Designing a minibinder for a Thermocladium sulfur carrier

A tryptophan lies on a strand of our target, offering a broad aromatic surface to an approaching protein. The target is the molybdopterin synthase sulfur carrier subunit from Thermocladium, and the binder is a helical miniprotein of 87 residues. All structures and changes in binding described here are computed, not measured.

Target sequence: MRIKVWFLATLFNLAGDLWINMAVPDGATINDLLQAISNIKPAVIHAVMDGERLKRDYIITVNGRDIAFLSGSMTVLREGDEVAIFPSLILS

Starting binder: SRLAGSPEERRELLKSFIADMAEIRKSEGYDPDEARTPRLLLAAFVEALPPEELEGLSEEEREIVREALEFARRHPEDFGFFLRRVQ

The tryptophan is the target's Trp6. At the start, binder helix 1 lies along target Leu8, Ala9, Phe12 and Leu18, helix 2 meets Trp6 and Phe86, and helix 4 reaches Gly64 to Asp66. Every substitution is in the binder, and each variant is compared with the reference, meaning the best design so far.

The variant with A4V and P38Y probably binds far less strongly. It yields no reliable model of the complex. In the reference, binder Ala4 sits in a loop, pairing its backbone with target Leu89, while Pro38 in helix 2 rests on target Trp6 and Leu8. Added bulk could disturb either place, and we cannot tell which matters more.

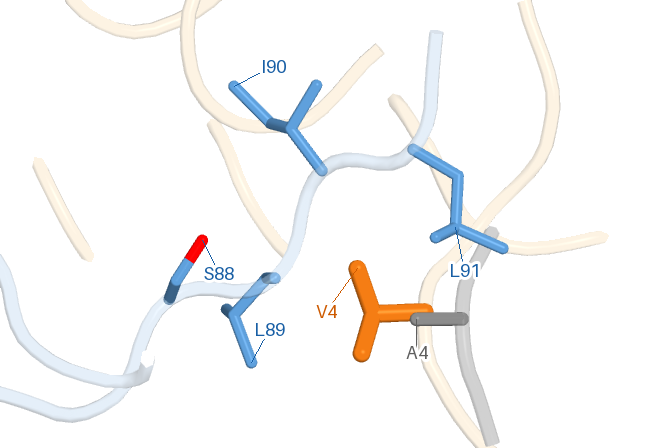
A4V beside target Ser88 to Leu91, with the old side chain in gray, the new one in orange and target residues in blue. These views use one predicted model apiece and draw its polar contacts as dashes; the text follows the consensus of the predictions, so the two can differ.

Next we examine P38V alone, which is predicted to diminish binding. Valine touches the same target residues as proline, Trp6 and Leu8, so the contacts do not explain the loss. Perhaps the compact, rigid proline ring fits that surface better.

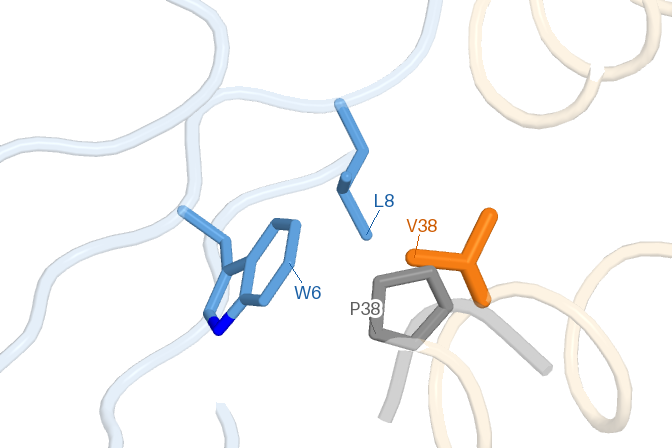
P38V with target Trp6 and Leu8.

Against the reference, the variant with F17I and L41M loses on predicted affinity. In helix 1, Ile17 only grazes target Ala9, which phenylalanine covered. In helix 2, Met41 keeps target Phe86 and adds Leu8, while binder Glu23 loses target Leu18. Poorer coverage of Ala9 may contribute, but the two substitutions are not separated.

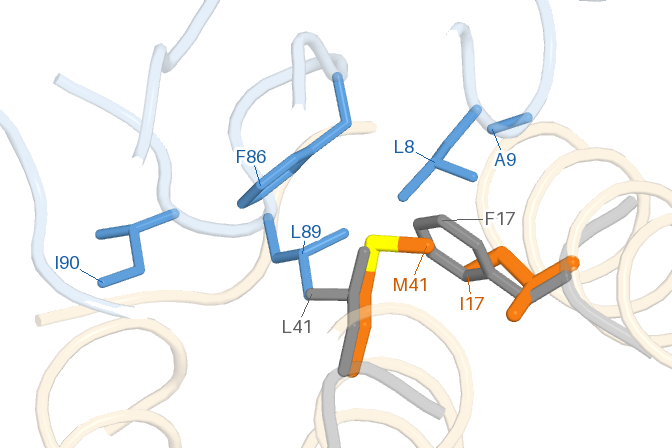
L41M and F17I with target Leu8, Ala9 and Phe86.

Our reading of F45Y is that it probably makes no real difference. Phe45 in helix 2 has no consistent partner on the target. Tyrosine reaches target Leu89, but binder Ala4 stops packing there, so one contact may simply replace another.

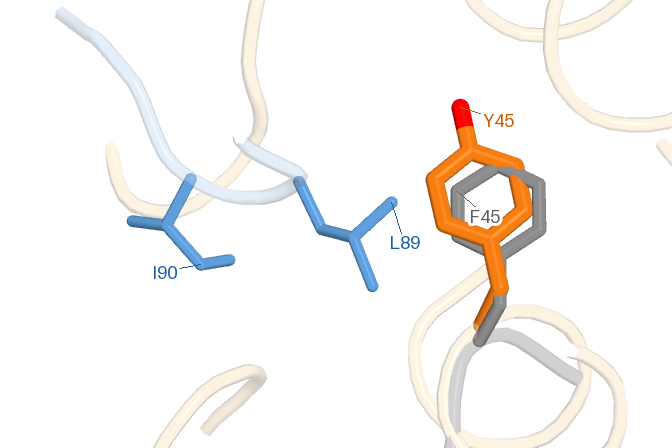
F45Y with target Leu89 and Ile90.

As for F17L with D20N, this variant is expected to bind more tightly, and it becomes the reference. Leu17 still covers target Ala9. Asn20, a turn further along helix 1, keeps aspartate's hydrogen bond to the Ala9 backbone and its contacts with target Leu8 and Leu18. Binder Ser16 also gains target Thr10. A neutral amide should be easier to bury among leucines than a charged carboxylate, though the gain belongs to the pair.

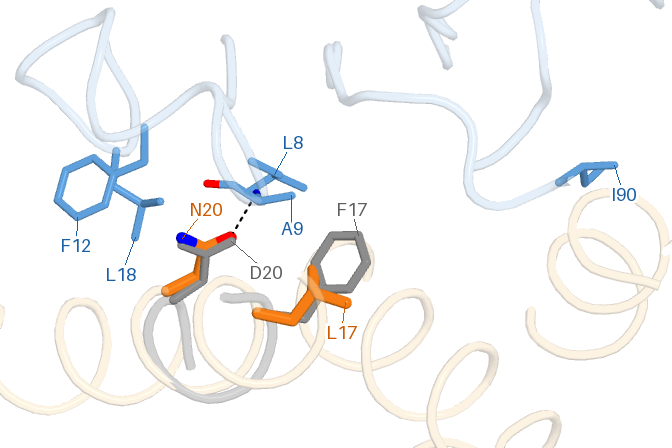
D20N and F17L with target Leu8, Ala9, Phe12 and Leu18.

Upon F81L, the complex is predicted to form about as readily. In helix 4, leucine keeps target Arg65 but gives up Gly64, and the salt bridge from binder Arg85 to target Asp66 disappears. Meanwhile binder Ala4 and Leu13 gain target Leu91 and Pro87, respectively, which may compensate. We keep phenylalanine.

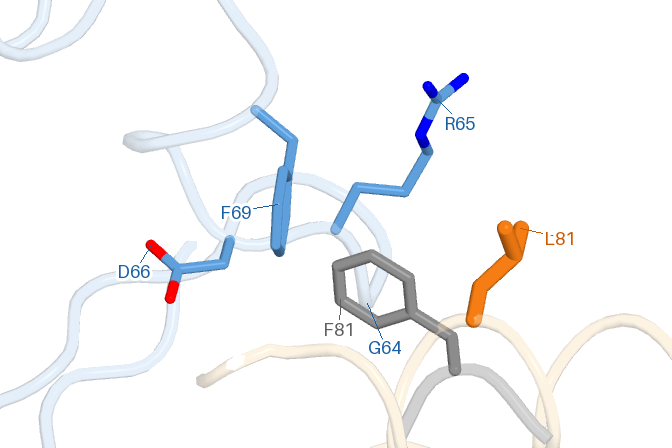
F81L with target Gly64, Arg65, Asp66 and Phe69.

The variant with N20F and Y30R probably binds much less strongly. The binder shifts on the target: Phe20 lies against target Trp6 and Leu8, without the bond to Ala9 or the contact with Leu18. Arg30, replacing a loop tyrosine with no regular contact, merely brushes target Glu82. A large ring unable to make the hydrogen bond is a plausible cause, but the arginine may share responsibility.

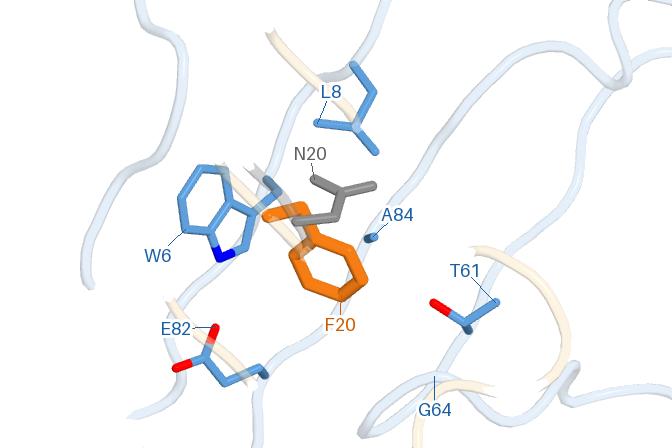
N20F, with the old binder superimposed on the new pose, near target Trp6, Leu8, Glu82 and Ala84.

Here we examine L17N with P38V, and predicted binding is diminished. Asn17 still meets target Ala9, and Val38 still meets Trp6 and Leu8. Contacts with target Pro87 and Leu91 appear, while binder Phe82 leaves Gly64. A polar amide seems a poor partner for alanine's methyl group, but P38V was unfavorable alone and could account for the result.

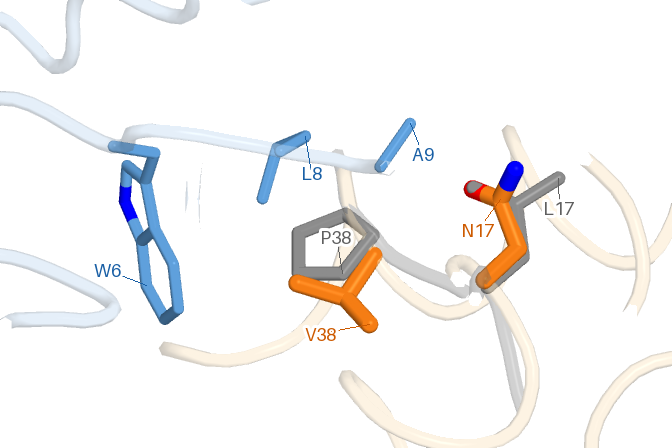
P38V and L17N with target Trp6, Leu8 and Ala9.

Against the reference, the variant with L13V and V86I roughly ties on computed affinity. Leu13 in helix 1 skims target Thr10, Pro87 and Leu89, whereas valine settles on Leu89. Binder position 86, in the terminal loop, hardly reaches target Ile90 with either side chain. These light contacts seem tolerant of modest changes, and neither substitution is retained.

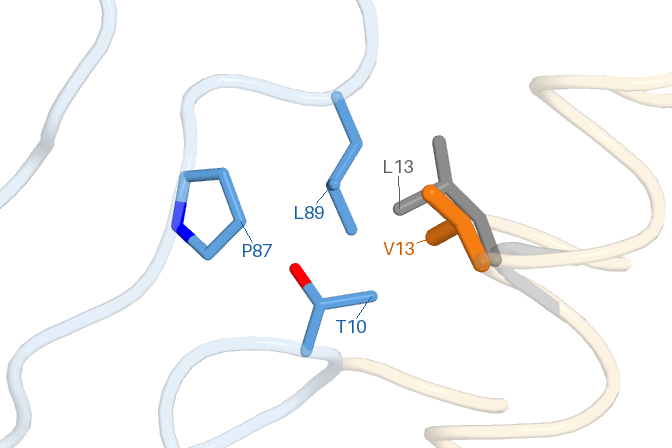
L13V with target Thr10, Pro87 and Leu89.

Our reading of F45Y on the present reference is a probable gain in affinity, and we carry it forward. Phe45 now already touches target Leu89. Tyrosine preserves that contact and adds a hydrogen bond to the backbone of target Pro87, presumably through its hydroxyl. Binder Ala4, Arg10 and Leu13 gain contacts along the same stretch, although Asn20 loses target Leu8 and Glu23 loses Phe12. The earlier F45Y variant lacked this bond, which suggests that a hydroxyl helps only when its surroundings position it well.

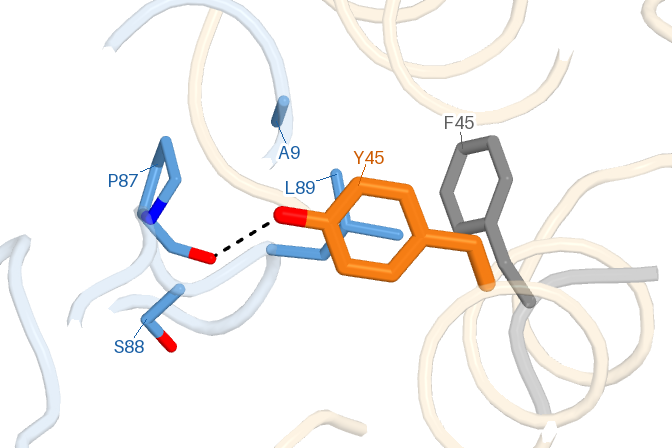
F45Y with target Ala9, Pro87, Ser88 and Leu89.

As for F81L in this new background, it is expected to bind much like the reference. Phenylalanine rests on target Arg65, and leucine scarcely reaches it. With similar outcomes in both backgrounds, the ring appears to contribute little. The reference is unchanged.

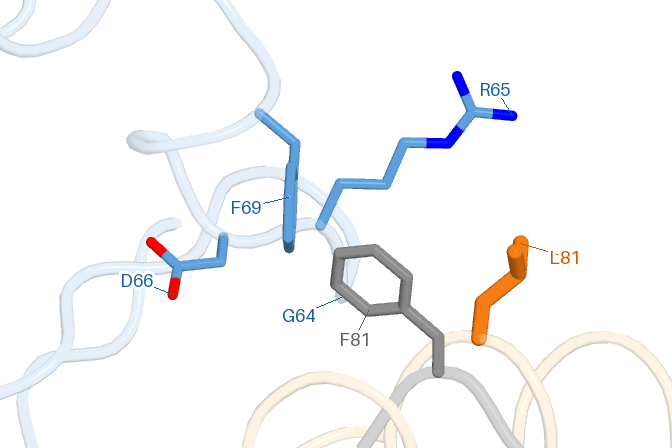
F81L with target Gly64, Arg65, Asp66 and Phe69.

Upon Y45L, the modelled complex forms less readily. Leucine still touches target Leu89, but its side chain cannot hydrogen bond to Pro87. Binder Arg10 loses target Leu89 and Phe82 loses Phe86, while new contacts form with target Phe12 and Lys4. Hydrophobic contact alone apparently does not replace what tyrosine supplies.

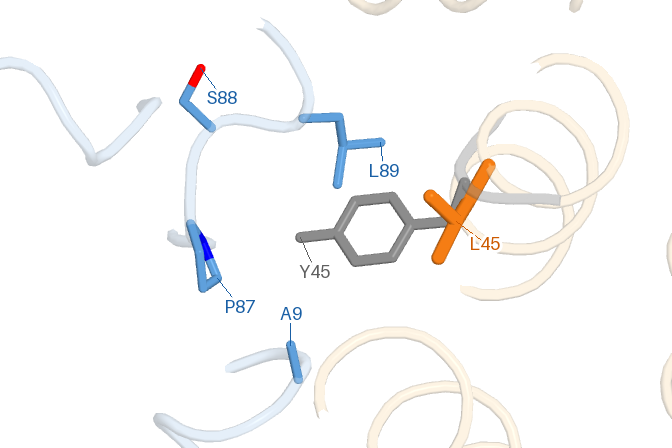
Y45L with target Pro87, Ser88 and Leu89.

The N20V variant probably binds far less strongly. Valine keeps target Leu18 and adds Phe12, but the bond to the Ala9 backbone is gone, and binder Glu12 loses target Thr10. This single substitution is instructive: even among hydrophobic neighbors, a backbone polar group needs a partner, and covering it without one is likely to be costly.

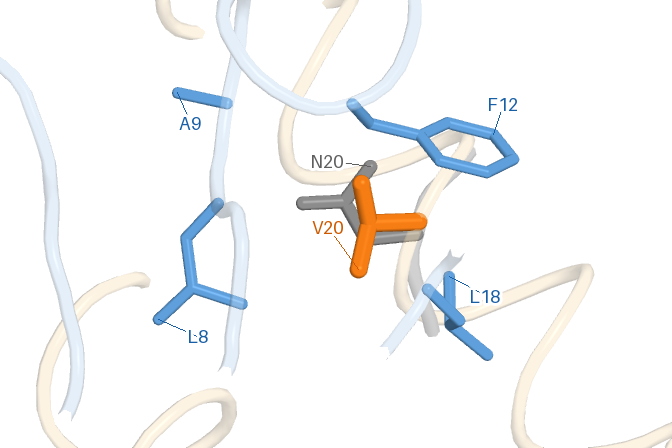
N20V with target Leu8, Ala9, Phe12 and Leu18.

Now we examine N20S with F82Y, which is predicted to diminish binding greatly. Ser20 makes only glancing contact with target Ala9, Phe12 and Leu18, and the hydrogen bond is lost. Tyr82 in helix 4 meets target Gly64 and Phe86 just as phenylalanine does. Serine may be too short to substitute for asparagine, though a cost from the tyrosine cannot be excluded.

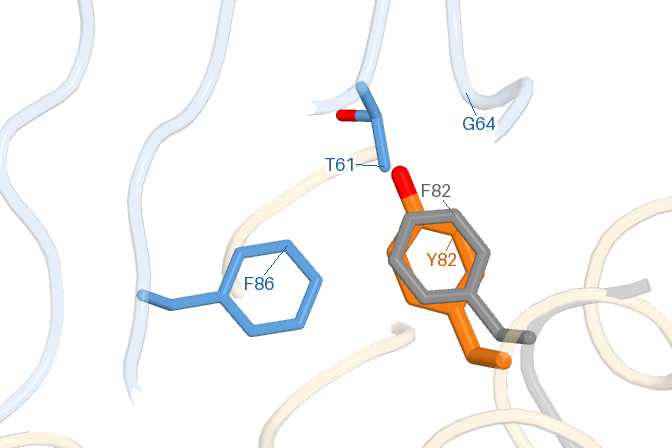
F82Y with target Thr61, Gly64 and Phe86.

Against the reference, the variant with S16D and N20Y loses heavily on predicted affinity. No trustworthy arrangement of the complex emerges. In the reference, binder Ser16 touches target Ala9 and Thr10 and bonds to the Thr10 backbone, next to the bond from Asn20. Introducing a charge and a bulky ring together may disrupt both attachments.

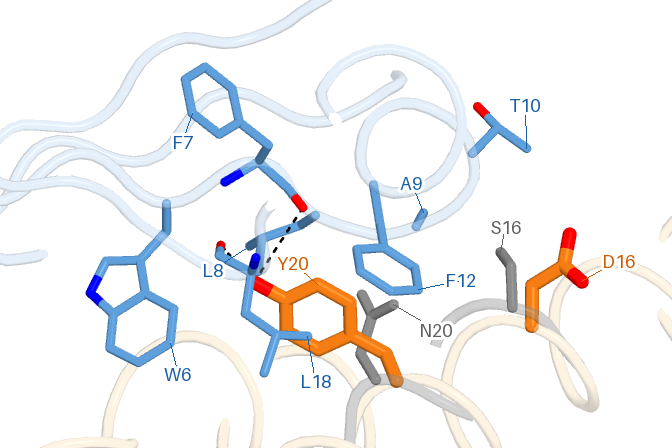
N20Y and S16D with target Leu8, Ala9, Thr10 and Phe12.

Our reading of L17Y is a probable loss in affinity. Tyrosine still covers target Ala9, but binder Glu12 and Ser16 lose their packing on target Thr10, and Ala4 loses its packing on Leu89, despite new contacts from the binder's first few residues. The larger side chain may nudge helix 1 out of its preferred position.

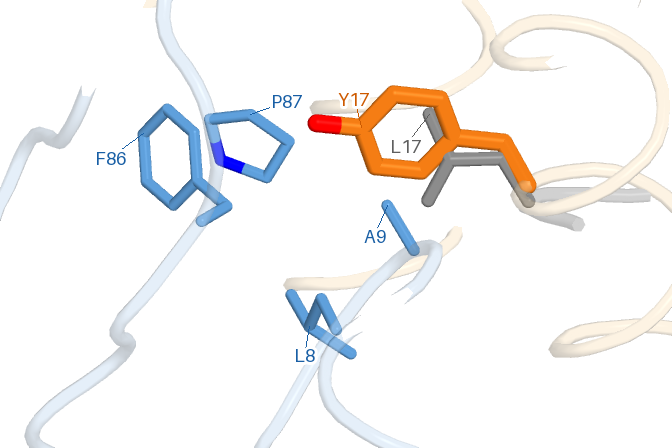
L17Y with target Leu8, Ala9, Phe86 and Pro87.

As for S16L with E23L, this variant is expected to bind more loosely. Leu16 stays against target Ala9 and Thr10 but lacks serine's hydrogen bond. Leu23, also in helix 1, meets target Phe12 instead of Leu18, and binder Ala4 and Arg10 stop packing on target Leu89. The missing bond is a reasonable explanation, although neither substitution is tested alone.

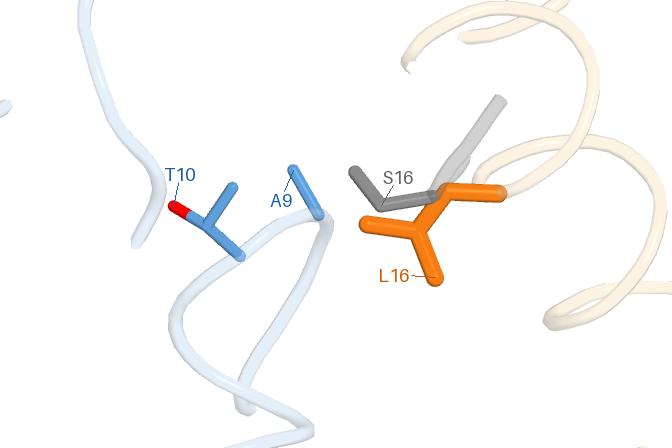
S16L with target Ala9 and Thr10.

Upon I24L with L41V, the complex is predicted to form more readily, and this variant becomes the reference. Leu24 in helix 1 keeps target Trp6 and Leu18, and Val41 keeps target Leu8 and Phe86. The new contact is between binder Thr37 and target Trp6. Reshaping these hydrophobic side chains may let helix 2 settle closer to the tryptophan, but we cannot credit either one individually.

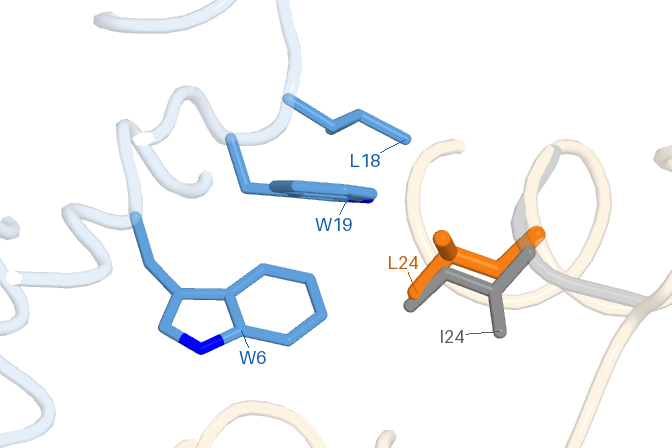
I24L with target Trp6, Leu18 and Trp19.

The best design overall therefore carries F17L, D20N, I24L, L41V and F45Y. It is predicted to bind far better than the starting binder, and its interface is modelled with confidence.

Final binder: SRLAGSPEERRELLKSLIANMAELRKSEGYDPDEARTPRLVLAAYVEALPPEELEGLSEEEREIVREALEFARRHPEDFGFFLRRVQ

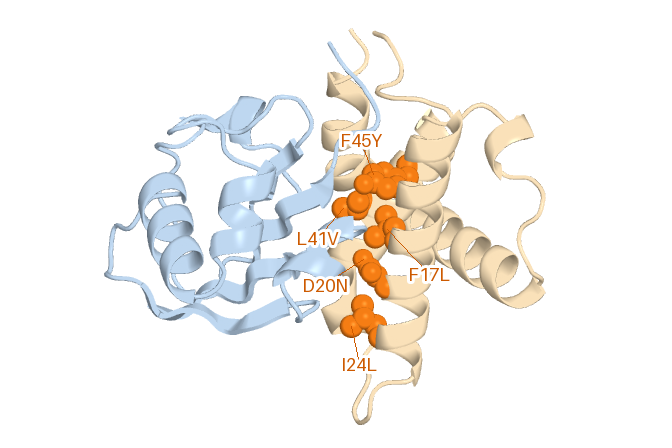
The final complex, with the target in pale blue, the binder in pale orange and the side chains that differ from the start as orange spheres.

What does this target want? The predictions favor hydrogen bonds to its loop backbones, surrounded by closely fitted hydrophobic side chains. Binder position 20 is the clearest case: asparagine bonds to target Ala9, and every variant lacking that bond fares far worse. Tyrosine is favored at binder position 45 when it can reach the backbone of target Pro87, and a small polar serine appears to suit position 16, beside target Thr10.

Around these, the models favor binder Leu17 on target Ala9, Pro38 on Trp6 and Leu8, and the pair Leu24 and Val41 across Trp6, Leu8, Leu18 and Phe86. The final model also retains backbone pairing between binder Ala4 and target Leu89, and the salt bridge from binder Arg85 to target Asp66. Binder positions 13, 81 and 86 tolerate the conservative changes tried. The predictions argue against removing the polar anchors, placing aromatic bulk at position 20 or tyrosine at 17, and replacing the proline that rests on the target's tryptophan.